# Antibody variants against an archaeal bis(5'-nucleosyl)-tetraphosphatase

The antibody Fv covered a surface of strands and loops on an archaeal asymmetrical bis(5'-nucleosyl)-tetraphosphatase, where exposed aromatic rings lay among charged side chains. All structures and binding changes described here were predicted computationally, not observed.

Target sequence: MPQEHSVGIILFNKDQYLLLRYVSGHWGYVKGNVEGNETPEETARRELKEETGITTVFFVKGFLESEGYFYKKEGNTVHKQVEYFLGETQETQVTLSKEHKDFAWLSYQEAINRLSFAAGKELLQKAEKFKKYQ

Starting Fv: VH: QVQLVQSGAEVKKPGASVKVSCKASGYTSTNDAFHWVRQAPGQGLEWMGYIYISSGETSYHQNFKDRVTMTRDTSISTAYMELSRLRSDDTAVYYCARSLEDFQVPNLFVIWGQGTTVTVSS VL: DIVMSQSPSSLSASVGDRVTITCKSSQSIYDKDYHTDFLAWYQQKPGKSPKLLIYWADSRESGVPDRFSGSGSGTDFTLTISSLQPEDFATYYCQQYYYDPTFGQGTKLEIK

Here is the predicted structure of the unmutated complex.
Amino acid sequence: MPQEHSVGIILFNKDQYLLLRYVSGHWGYVKGNVEGNETPEETARRELKEETGITTVFFVKGFLESEGYFYKKEGNTVHKQVEYFLGETQETQVTLSKEHKDFAWLSYQEAINRLSFAAGKELLQKAEKFKKYQ
Amino acid sequence: QVQLVQSGAEVKKPGASVKVSCKASGYTSTNDAFHWVRQAPGQGLEWMGYIYISSGETSYHQNFKDRVTMTRDTSISTAYMELSRLRSDDTAVYYCARSLEDFQVPNLFVIWGQGTTVTVSS
Amino acid sequence: DIVMSQSPSSLSASVGDRVTITCKSSQSIYDKDYHTDFLAWYQQKPGKSPKLLIYWADSRESGVPDRFSGSGSGTDFTLTISSLQPEDFATYYCQQYYYDPTFGQGTKLEIK
Repeated sequence: MPQEHSVGIILFNKDQYLLLRYVSGHWGYVKGNVEGNETPEETARRELKEETGITTVFFVKGFLESEGYFYKKEGNTVHKQVEYFLGETQETQVTLSKEHKDFAWLSYQEAINRLSFAAGKELLQKAEKFKKYQ
Repeated sequence: QVQLVQSGAEVKKPGASVKVSCKASGYTSTNDAFHWVRQAPGQGLEWMGYIYISSGETSYHQNFKDRVTMTRDTSISTAYMELSRLRSDDTAVYYCARSLEDFQVPNLFVIWGQGTTVTVSS
Repeated sequence: DIVMSQSPSSLSASVGDRVTITCKSSQSIYDKDYHTDFLAWYQQKPGKSPKLLIYWADSRESGVPDRFSGSGSGTDFTLTISSLQPEDFATYYCQQYYYDPTFGQGTKLEIK
């Protein structure tokens, strides 16, 4: 079964997490495909800027978690894996790309309830726990 | 596999309201959207909106936003669609539908309820 | 709303015929993360719920016979039935699911 890798970021400011609403209506994180010879951090920074306009982020060392989901292409099932950084920003102003129609800065509990998919909720649980160790 | 079972047929007069239920059974992940799609006799499919069960968040199509209310009861995995100020042209079969979470494409309708016929006549 | 335009609105054919139904979207429904178009085809028989046939423009749902195929990209999409069977007489709908869902008006396929 083919594998495909993307990179995302769980972004926070103080006790609030950034969630994006995709044009399909679901809530999730900044993410996107690796392009060219980018490192995962380069992908994360590029996608963050493209999707939100945010350019200043500090990656929390030691956090790298993933989710997976499936799609079909040319008759083959492809497993998509998205690896997430945990990042902190002081920039809270968001300028959305065409792929999104809303955003929200939410407390942990508000964000856990807002996320559309179970895998996204599991990622946030890990991020919140990891932040507490810091 | 998930199944969607809807409430029974309704006959209503113009000006009344109707509330249709859609119960999910089988294994499900949390936070799936329940969509509502209607079909008037001899006509095509018309998307009305959705509700996410976990959050209660809704999105309504422009044509219905003044008259539709979608709610849920998370304890019984049930979504509801209420349409008010009924007119004769609201006579239709009302379907609920869902995607599968494995693909993370919320607007693809893999699973459909059996449909609920609502007849609006004087 | 994204307009989905199907052609033809109705079609008469015989068992064994090859049938082609087209669907056009008013704008791109391509998703760069999935590398494909968010286009589905449904079959609906009288008195029944719609049944998913094809998704991601060209992928058959489980249990769908291989005489059904989807193709196209960008804004132009096609459903083909290679050798029509008696059970294939139904109404067919395309649907985009990249945005809030919208359906084509349907194509009624009737026995000649």

Numbering runs sequentially along each chain. Binder residues carry VH or VL, and all others belong to the target. Initially, CDR-H3 lay across Tyr69, Phe70 and Phe117, CDR-H2 met Arg21, and the VL loops reached Val23, Lys31 and Tyr71. Each trial modified the parent sequence, meaning the best design up to that point.

## VH Gln104Arg

VH Gln104, in CDR-H3, hydrogen-bonded to Glu67 and rested against Tyr69 and Phe117. Its replacement with arginine seemed to enhance predicted affinity and was carried forward. Arginine kept both aromatic contacts and formed a salt bridge with Glu67, probably because its long stem could lie along the rings while presenting a positive tip.

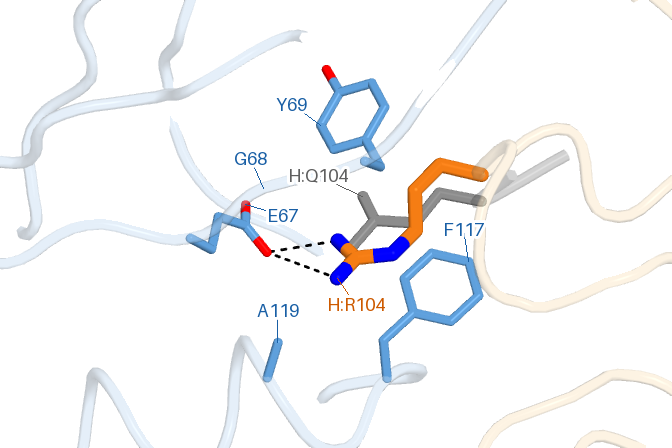
VH Gln104Arg beside Glu67, Tyr69 and Phe117, with the old side chain gray, the new one orange and target residues blue. The close-ups each come from a single predicted structure, whose polar contacts are dashed; the discussion ignores those that don't recur across predictions.

## VH Glu57Asp and VL Lys32Arg

VH Glu57 in CDR-H2 formed a salt bridge with Arg21, as did VL Lys32 in CDR-L1 with Glu99. The double variant was predicted to bind more avidly than the parent sequence, and both replacements were kept. Both bridges survived, and VL Arg32 added others to Glu47 and Glu51. These plausibly outweighed its proximity to the positive Arg46, although neither replacement was tested alone.

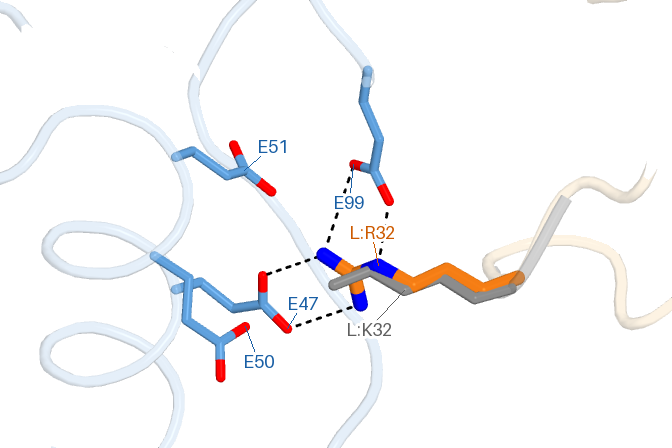
VL Lys32Arg with target Glu47, Glu50, Glu51 and Glu99.

## VH Ser54Tyr and VH Asp102Ile

VH Ser54 in CDR-H2 grazed Ser116 and Lys121, while VH Asp102 in CDR-H3 shared a backbone hydrogen bond with Phe70. The modelled affinity conferred by this pair trailed that of the parent sequence. Isoleucine preserved the backbone bond, but tyrosine found no stable partner. VL Arg32 also lost its bridges to Glu47 and Glu51, suggesting an indirect cost.

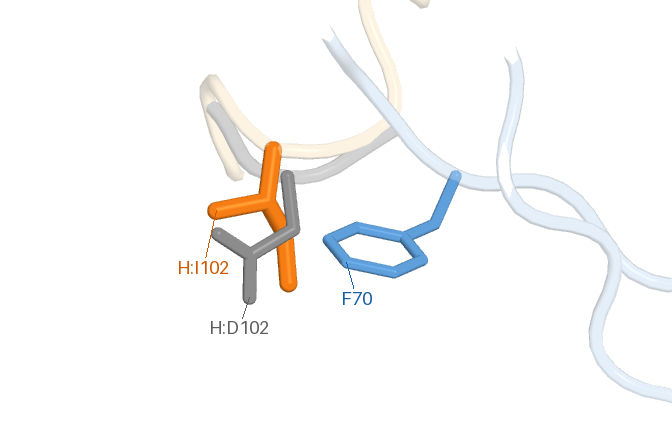
VH Asp102Ile beside target Phe70.

## VL Tyr34Phe and VL His35Asn

In CDR-L1, VL Tyr34 lay against Tyr69 and Tyr71, while VL His35 hydrogen-bonded to Glu4 and Asn33 and contacted Lys73. After both replacements, computed affinity was lower. Both new residues bonded to Lys73 through their backbones, but phenylalanine left Tyr69 and asparagine lost the Glu4 and Asn33 bonds. CDR-H3 also released Phe70, and new contacts at Lys73 and Glu74 apparently did not compensate.

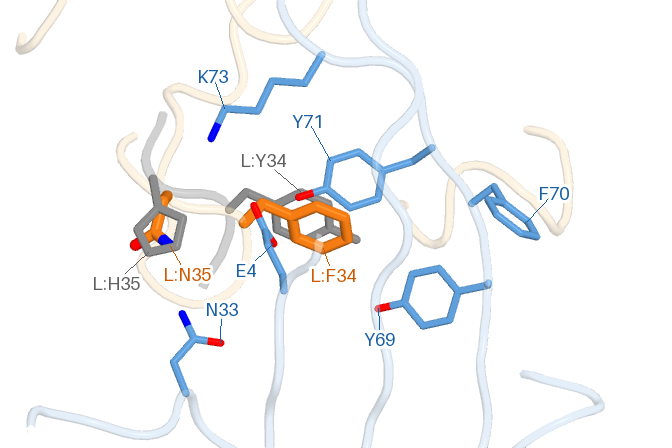
VL Tyr34Phe and VL His35Asn with target Glu4, Asn33, Tyr69, Tyr71 and Lys73.

## VH Arg104Leu and VL Trp56Met

VH Arg104 paired with Glu67, and VL Trp56 in CDR-L2 covered Tyr71 and Lys72. Judged against the parent sequence, these replacements conferred greatly diminished predicted binding. Leucine still touched Tyr69 and Phe117 but could form no salt bridge, and methionine reached only Tyr71. Either loss may have contributed, as may the broken backbone bond between VH Asp102 and Phe70.

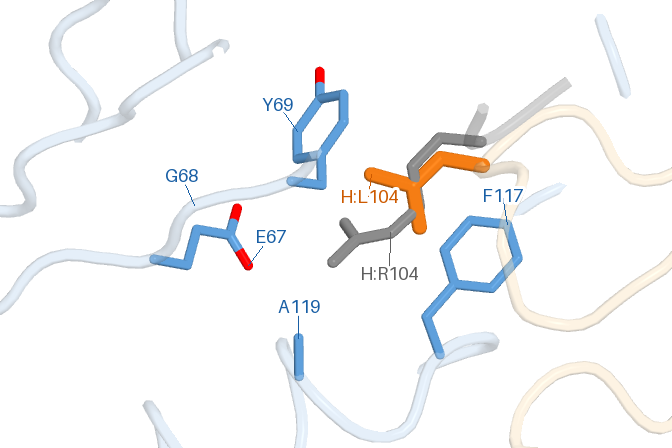
VH Arg104Leu with target Glu67, Tyr69 and Phe117.

## VH Arg104Gln

This trial returned VH Arg104, the partner of Glu67, to glutamine. The reversal seemed to diminish modelled affinity. Aromatic packing at this position persisted without the salt bridge, while CDR-H3 lost Phe70 and VL His35 lost its bond to Glu4. This supported a preference for positive charge beside Glu67.

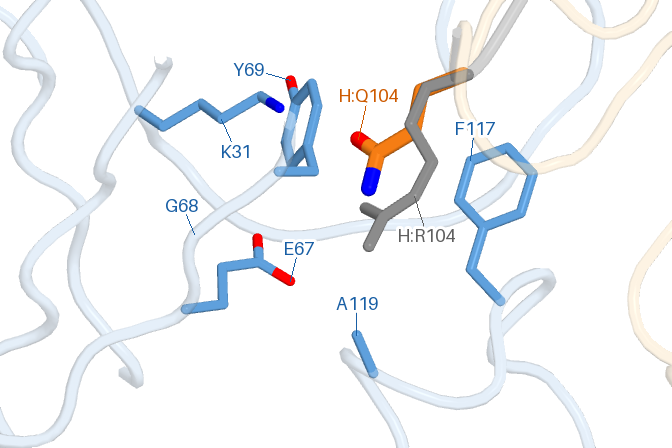
VH Arg104Gln with target Lys31, Glu67, Tyr69 and Phe117.

## VH Asn107Arg with VL Tyr34Phe, His35Asn and Tyr98Arg

VH Asn107 in CDR-H3 and VL Tyr98 in CDR-L3 both bonded to the Ser24 backbone, the latter also covering Val23. VL Tyr34 touched Tyr69 and Tyr71, and VL His35 bonded to Glu4 and Asn33. The variant was expected to bind far less avidly than the parent sequence.

Neither arginine engaged the target firmly, the altered CDR-L1 residues bonded to the Lys72 backbone, and VH Arg104 lost its salt bridge. Long cations may have suited the uncharged Val23–Ser24 stretch poorly, but the individual effects could not be separated.

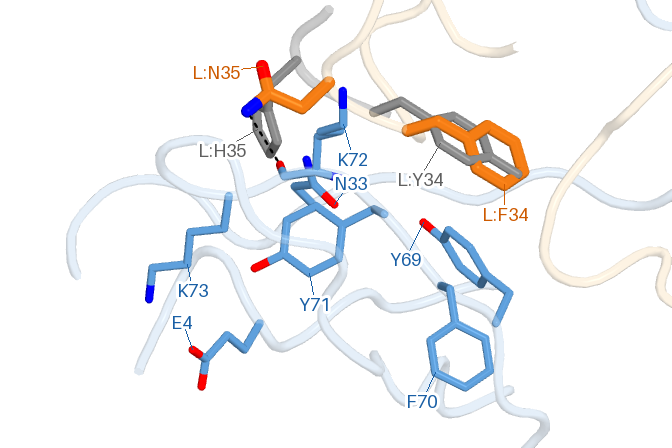
VL Tyr34Phe and VL His35Asn with target Glu4, Asn33, Tyr69, Tyr71 and Lys72.

## VH Asp57Leu and VL Asp33Asn

VH Asp57 paired with Arg21. VL Asp33, in CDR-L1, paired with Lys31 and bonded through its backbone to target Asn33 and Lys80. The predicted affinity conferred by these replacements fell far below that of the parent sequence. No reliable binding geometry emerged, so the removal of both charges remained only a possible explanation.

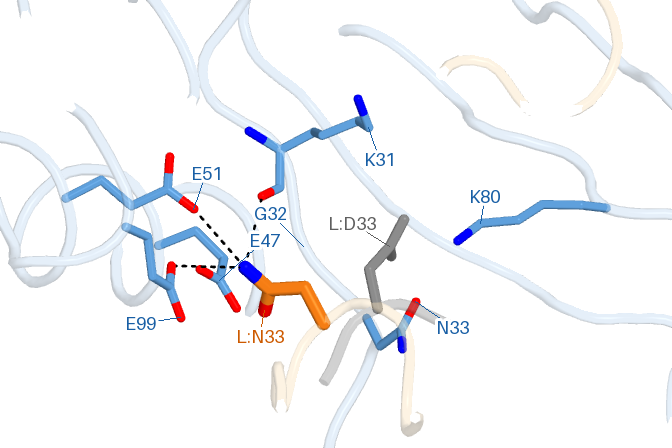
VL Asp33Asn with target Lys31, Asn33 and Lys80.

## VH Arg104Ser

VH Arg104 spanned Glu67, Tyr69 and Phe117. After its replacement with serine, computed affinity was much lower. Serine held none of these partners, and the neighbouring Phe70 contacts disappeared. The larger penalty than with glutamine suggested that side-chain length mattered alongside charge.

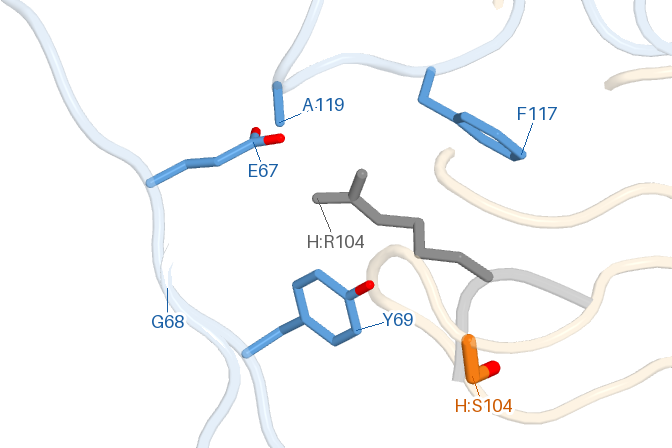
VH Arg104Ser with target Glu67, Tyr69 and Phe117.

## VH Glu101Val

VH Glu101, in CDR-H3, only brushed Ala118. Judged against the parent sequence, valine conferred diminished predicted binding. It made no lasting contact, while VL Tyr98 lost its Ser24 bond and VL Arg32 its packing against Glu99. The local contacts did not explain the decline.

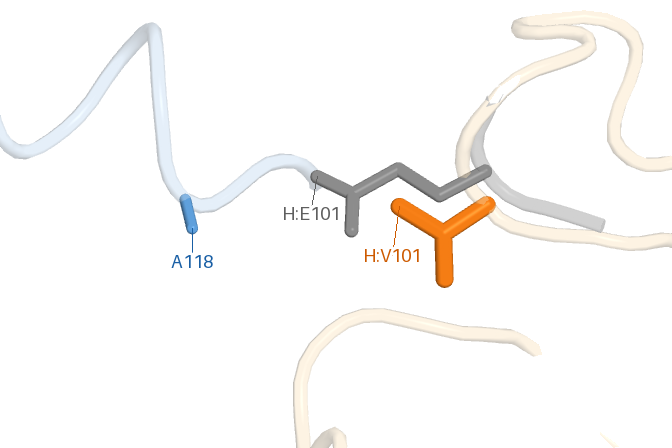
VH Glu101Val near target Ala118.

## VH Phe103Trp and VH Pro106Leu

Within CDR-H3, VH Phe103 rested on Phe70, and VH Pro106 on His26 and Phe117. Together, the replacements seemed to diminish modelled affinity sharply. Tryptophan found no stable contact, leucine shifted to Gly25 and His26, and VH Asp57 lost its bridge to Arg21. Added bulk or the loss of proline's rigidity may have disturbed the loop's fit.

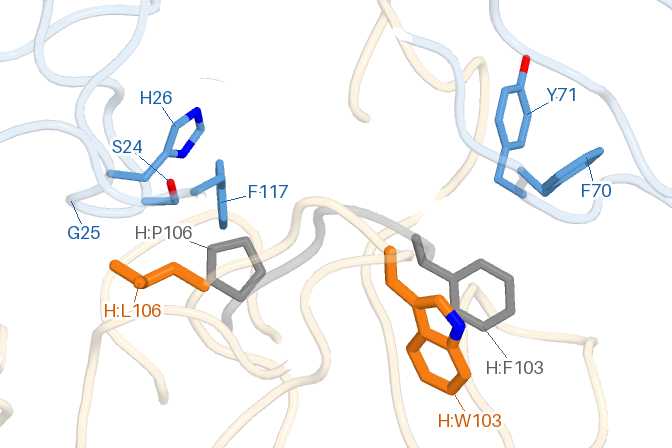
VH Phe103Trp and VH Pro106Leu with target Gly25, His26, Phe70 and Phe117.

## VH Tyr52Gln and VH Arg104Met

VH Tyr52 in CDR-H2 lay against His26 and Ser116, while VH Arg104 bridged to Glu67. This variant was predicted to bind much less avidly than the parent sequence. Glutamine traded ring packing for a bond to the Leu115 backbone. Methionine retained Tyr69 and Phe117, but the salt bridge and nearby Phe70 contacts vanished, again suggesting that a hydrophobic stem was insufficient.

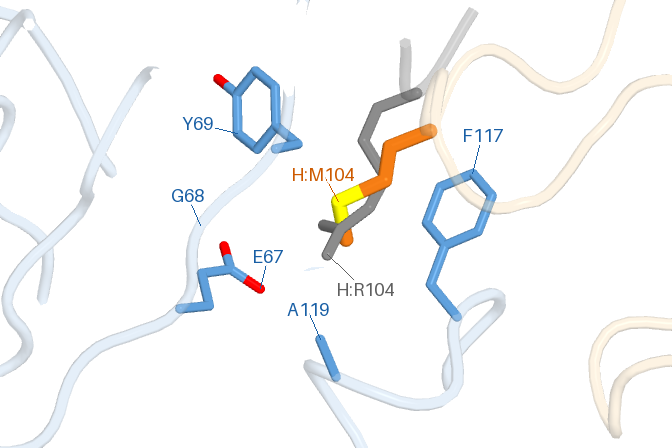
VH Arg104Met with target Glu67, Tyr69 and Phe117.

## VL Asp33Thr

VL Asp33 held Lys31 through its side chain, and target Asn33 and Lys80 through its backbone. The computed affinity conferred by threonine trailed that of the parent sequence by a wide margin. The complex could not be modelled with confidence, leaving the cause uncertain. Branching close to the backbone may have fitted this loop poorly.

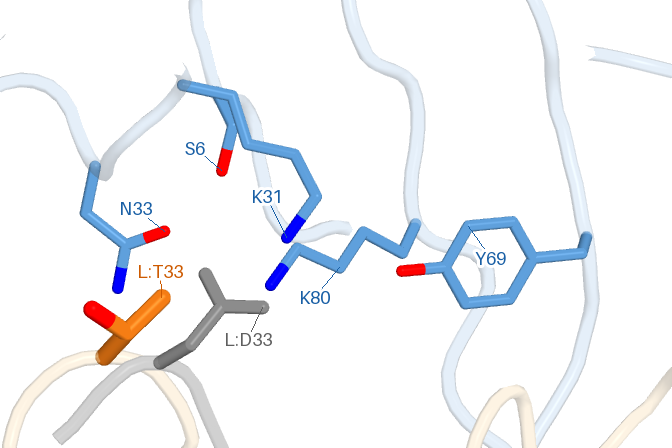
VL Asp33Thr with target Lys31, Asn33, Tyr69 and Lys80.

## VH Asp57Glu with VL Asp33His, Tyr34His and Thr36Asn

VH Asp57 paired with Arg21. In CDR-L1, VL Asp33 paired with Lys31, VL Tyr34 lay on Tyr69 and Tyr71, and VL Thr36 skimmed Lys73. After these replacements, predicted affinity was higher, and all were carried forward.

The restored VH Glu57 reached Arg21, Arg114 and Trp27. VL His33 rested against Lys31, kept the Lys80 bond and hydrogen-bonded to Glu99, so an acid was evidently not essential there. VL His34 preserved the ring contacts, while VL Asn36 and framework VL Tyr55 gained bonds to Lys72. This wider polar network probably helped, though no single replacement could be credited.

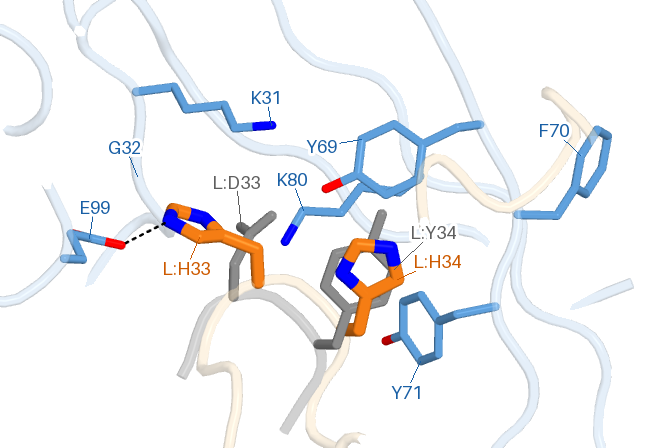
VL Asp33His and VL Tyr34His with target Lys31, Tyr69, Tyr71, Lys80 and Glu99.

## VL Asp100Trp

VL Asp100, in CDR-L3, formed a salt bridge with Lys101. Judged against the parent sequence, tryptophan conferred diminished modelled binding. It made only glancing contact with Val23, Ser24 and Lys101, apparently too little to repay the lost charge pair.

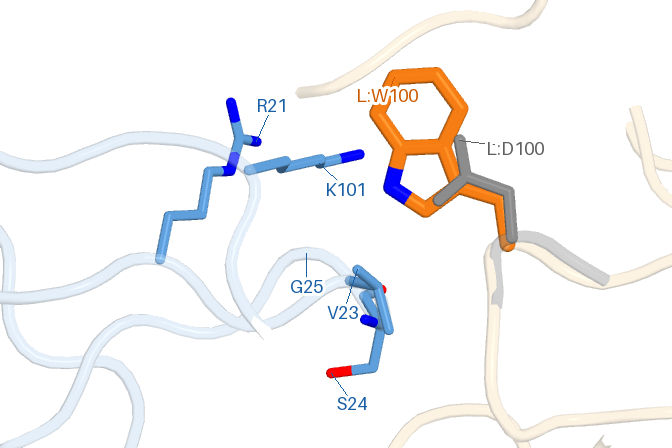
VL Asp100Trp with target Val23, Ser24 and Lys101.

## The resulting design and the target's preferences

The best design combined VH Gln104Arg with VL Lys32Arg, Asp33His, Tyr34His and Thr36Asn. Its predicted binding was far better than that of the starting Fv, and its interface was modelled confidently.

Final Fv: VH: QVQLVQSGAEVKKPGASVKVSCKASGYTSTNDAFHWVRQAPGQGLEWMGYIYISSGETSYHQNFKDRVTMTRDTSISTAYMELSRLRSDDTAVYYCARSLEDFRVPNLFVIWGQGTTVTVSS VL: DIVMSQSPSSLSASVGDRVTITCKSSQSIYDRHHHNDFLAWYQQKPGKSPKLLIYWADSRESGVPDRFSGSGSGTDFTLTISSLQPEDFATYYCQQYYYDPTFGQGTKLEIK

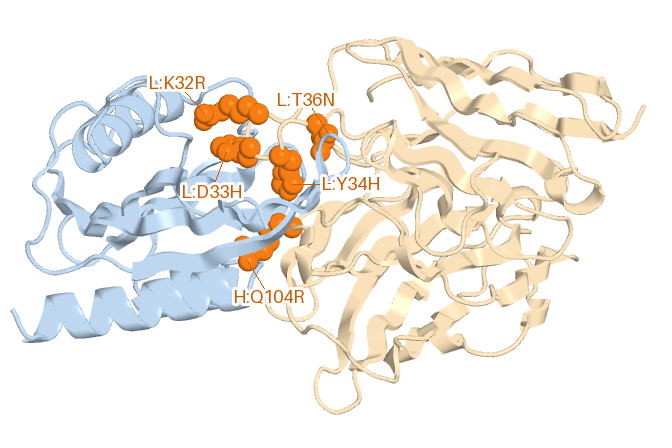
The final complex, with the target pale blue, the binder pale orange and side chains differing from the start shown as orange spheres.

The predictions most clearly favored arginine at VH 104, long enough to cover Tyr69 and Phe117 and charged to meet Glu67. They also favored an acid at VL 100 facing Lys101, and glutamate over valine at VH 101. Combined replacements gave less direct support to arginine at VL 32 beside Glu47, Glu51 and Glu99, an acid at VH 57 facing Arg21, and histidines at VL 33 to 35 followed by asparagine.

Around these polar contacts, the favored designs retained ring packing from VH Tyr52, VH Phe103, VH Pro106, VL Trp56 and VL Tyr98, along with hydrogen bonds from VH Asp102 and VH Asn107 to the Phe70 and Ser24 backbones. The predictions argued against shortening or neutralizing VH 104, placing threonine at VL 33, and introducing bulky side chains beside the Val23–His26 stretch.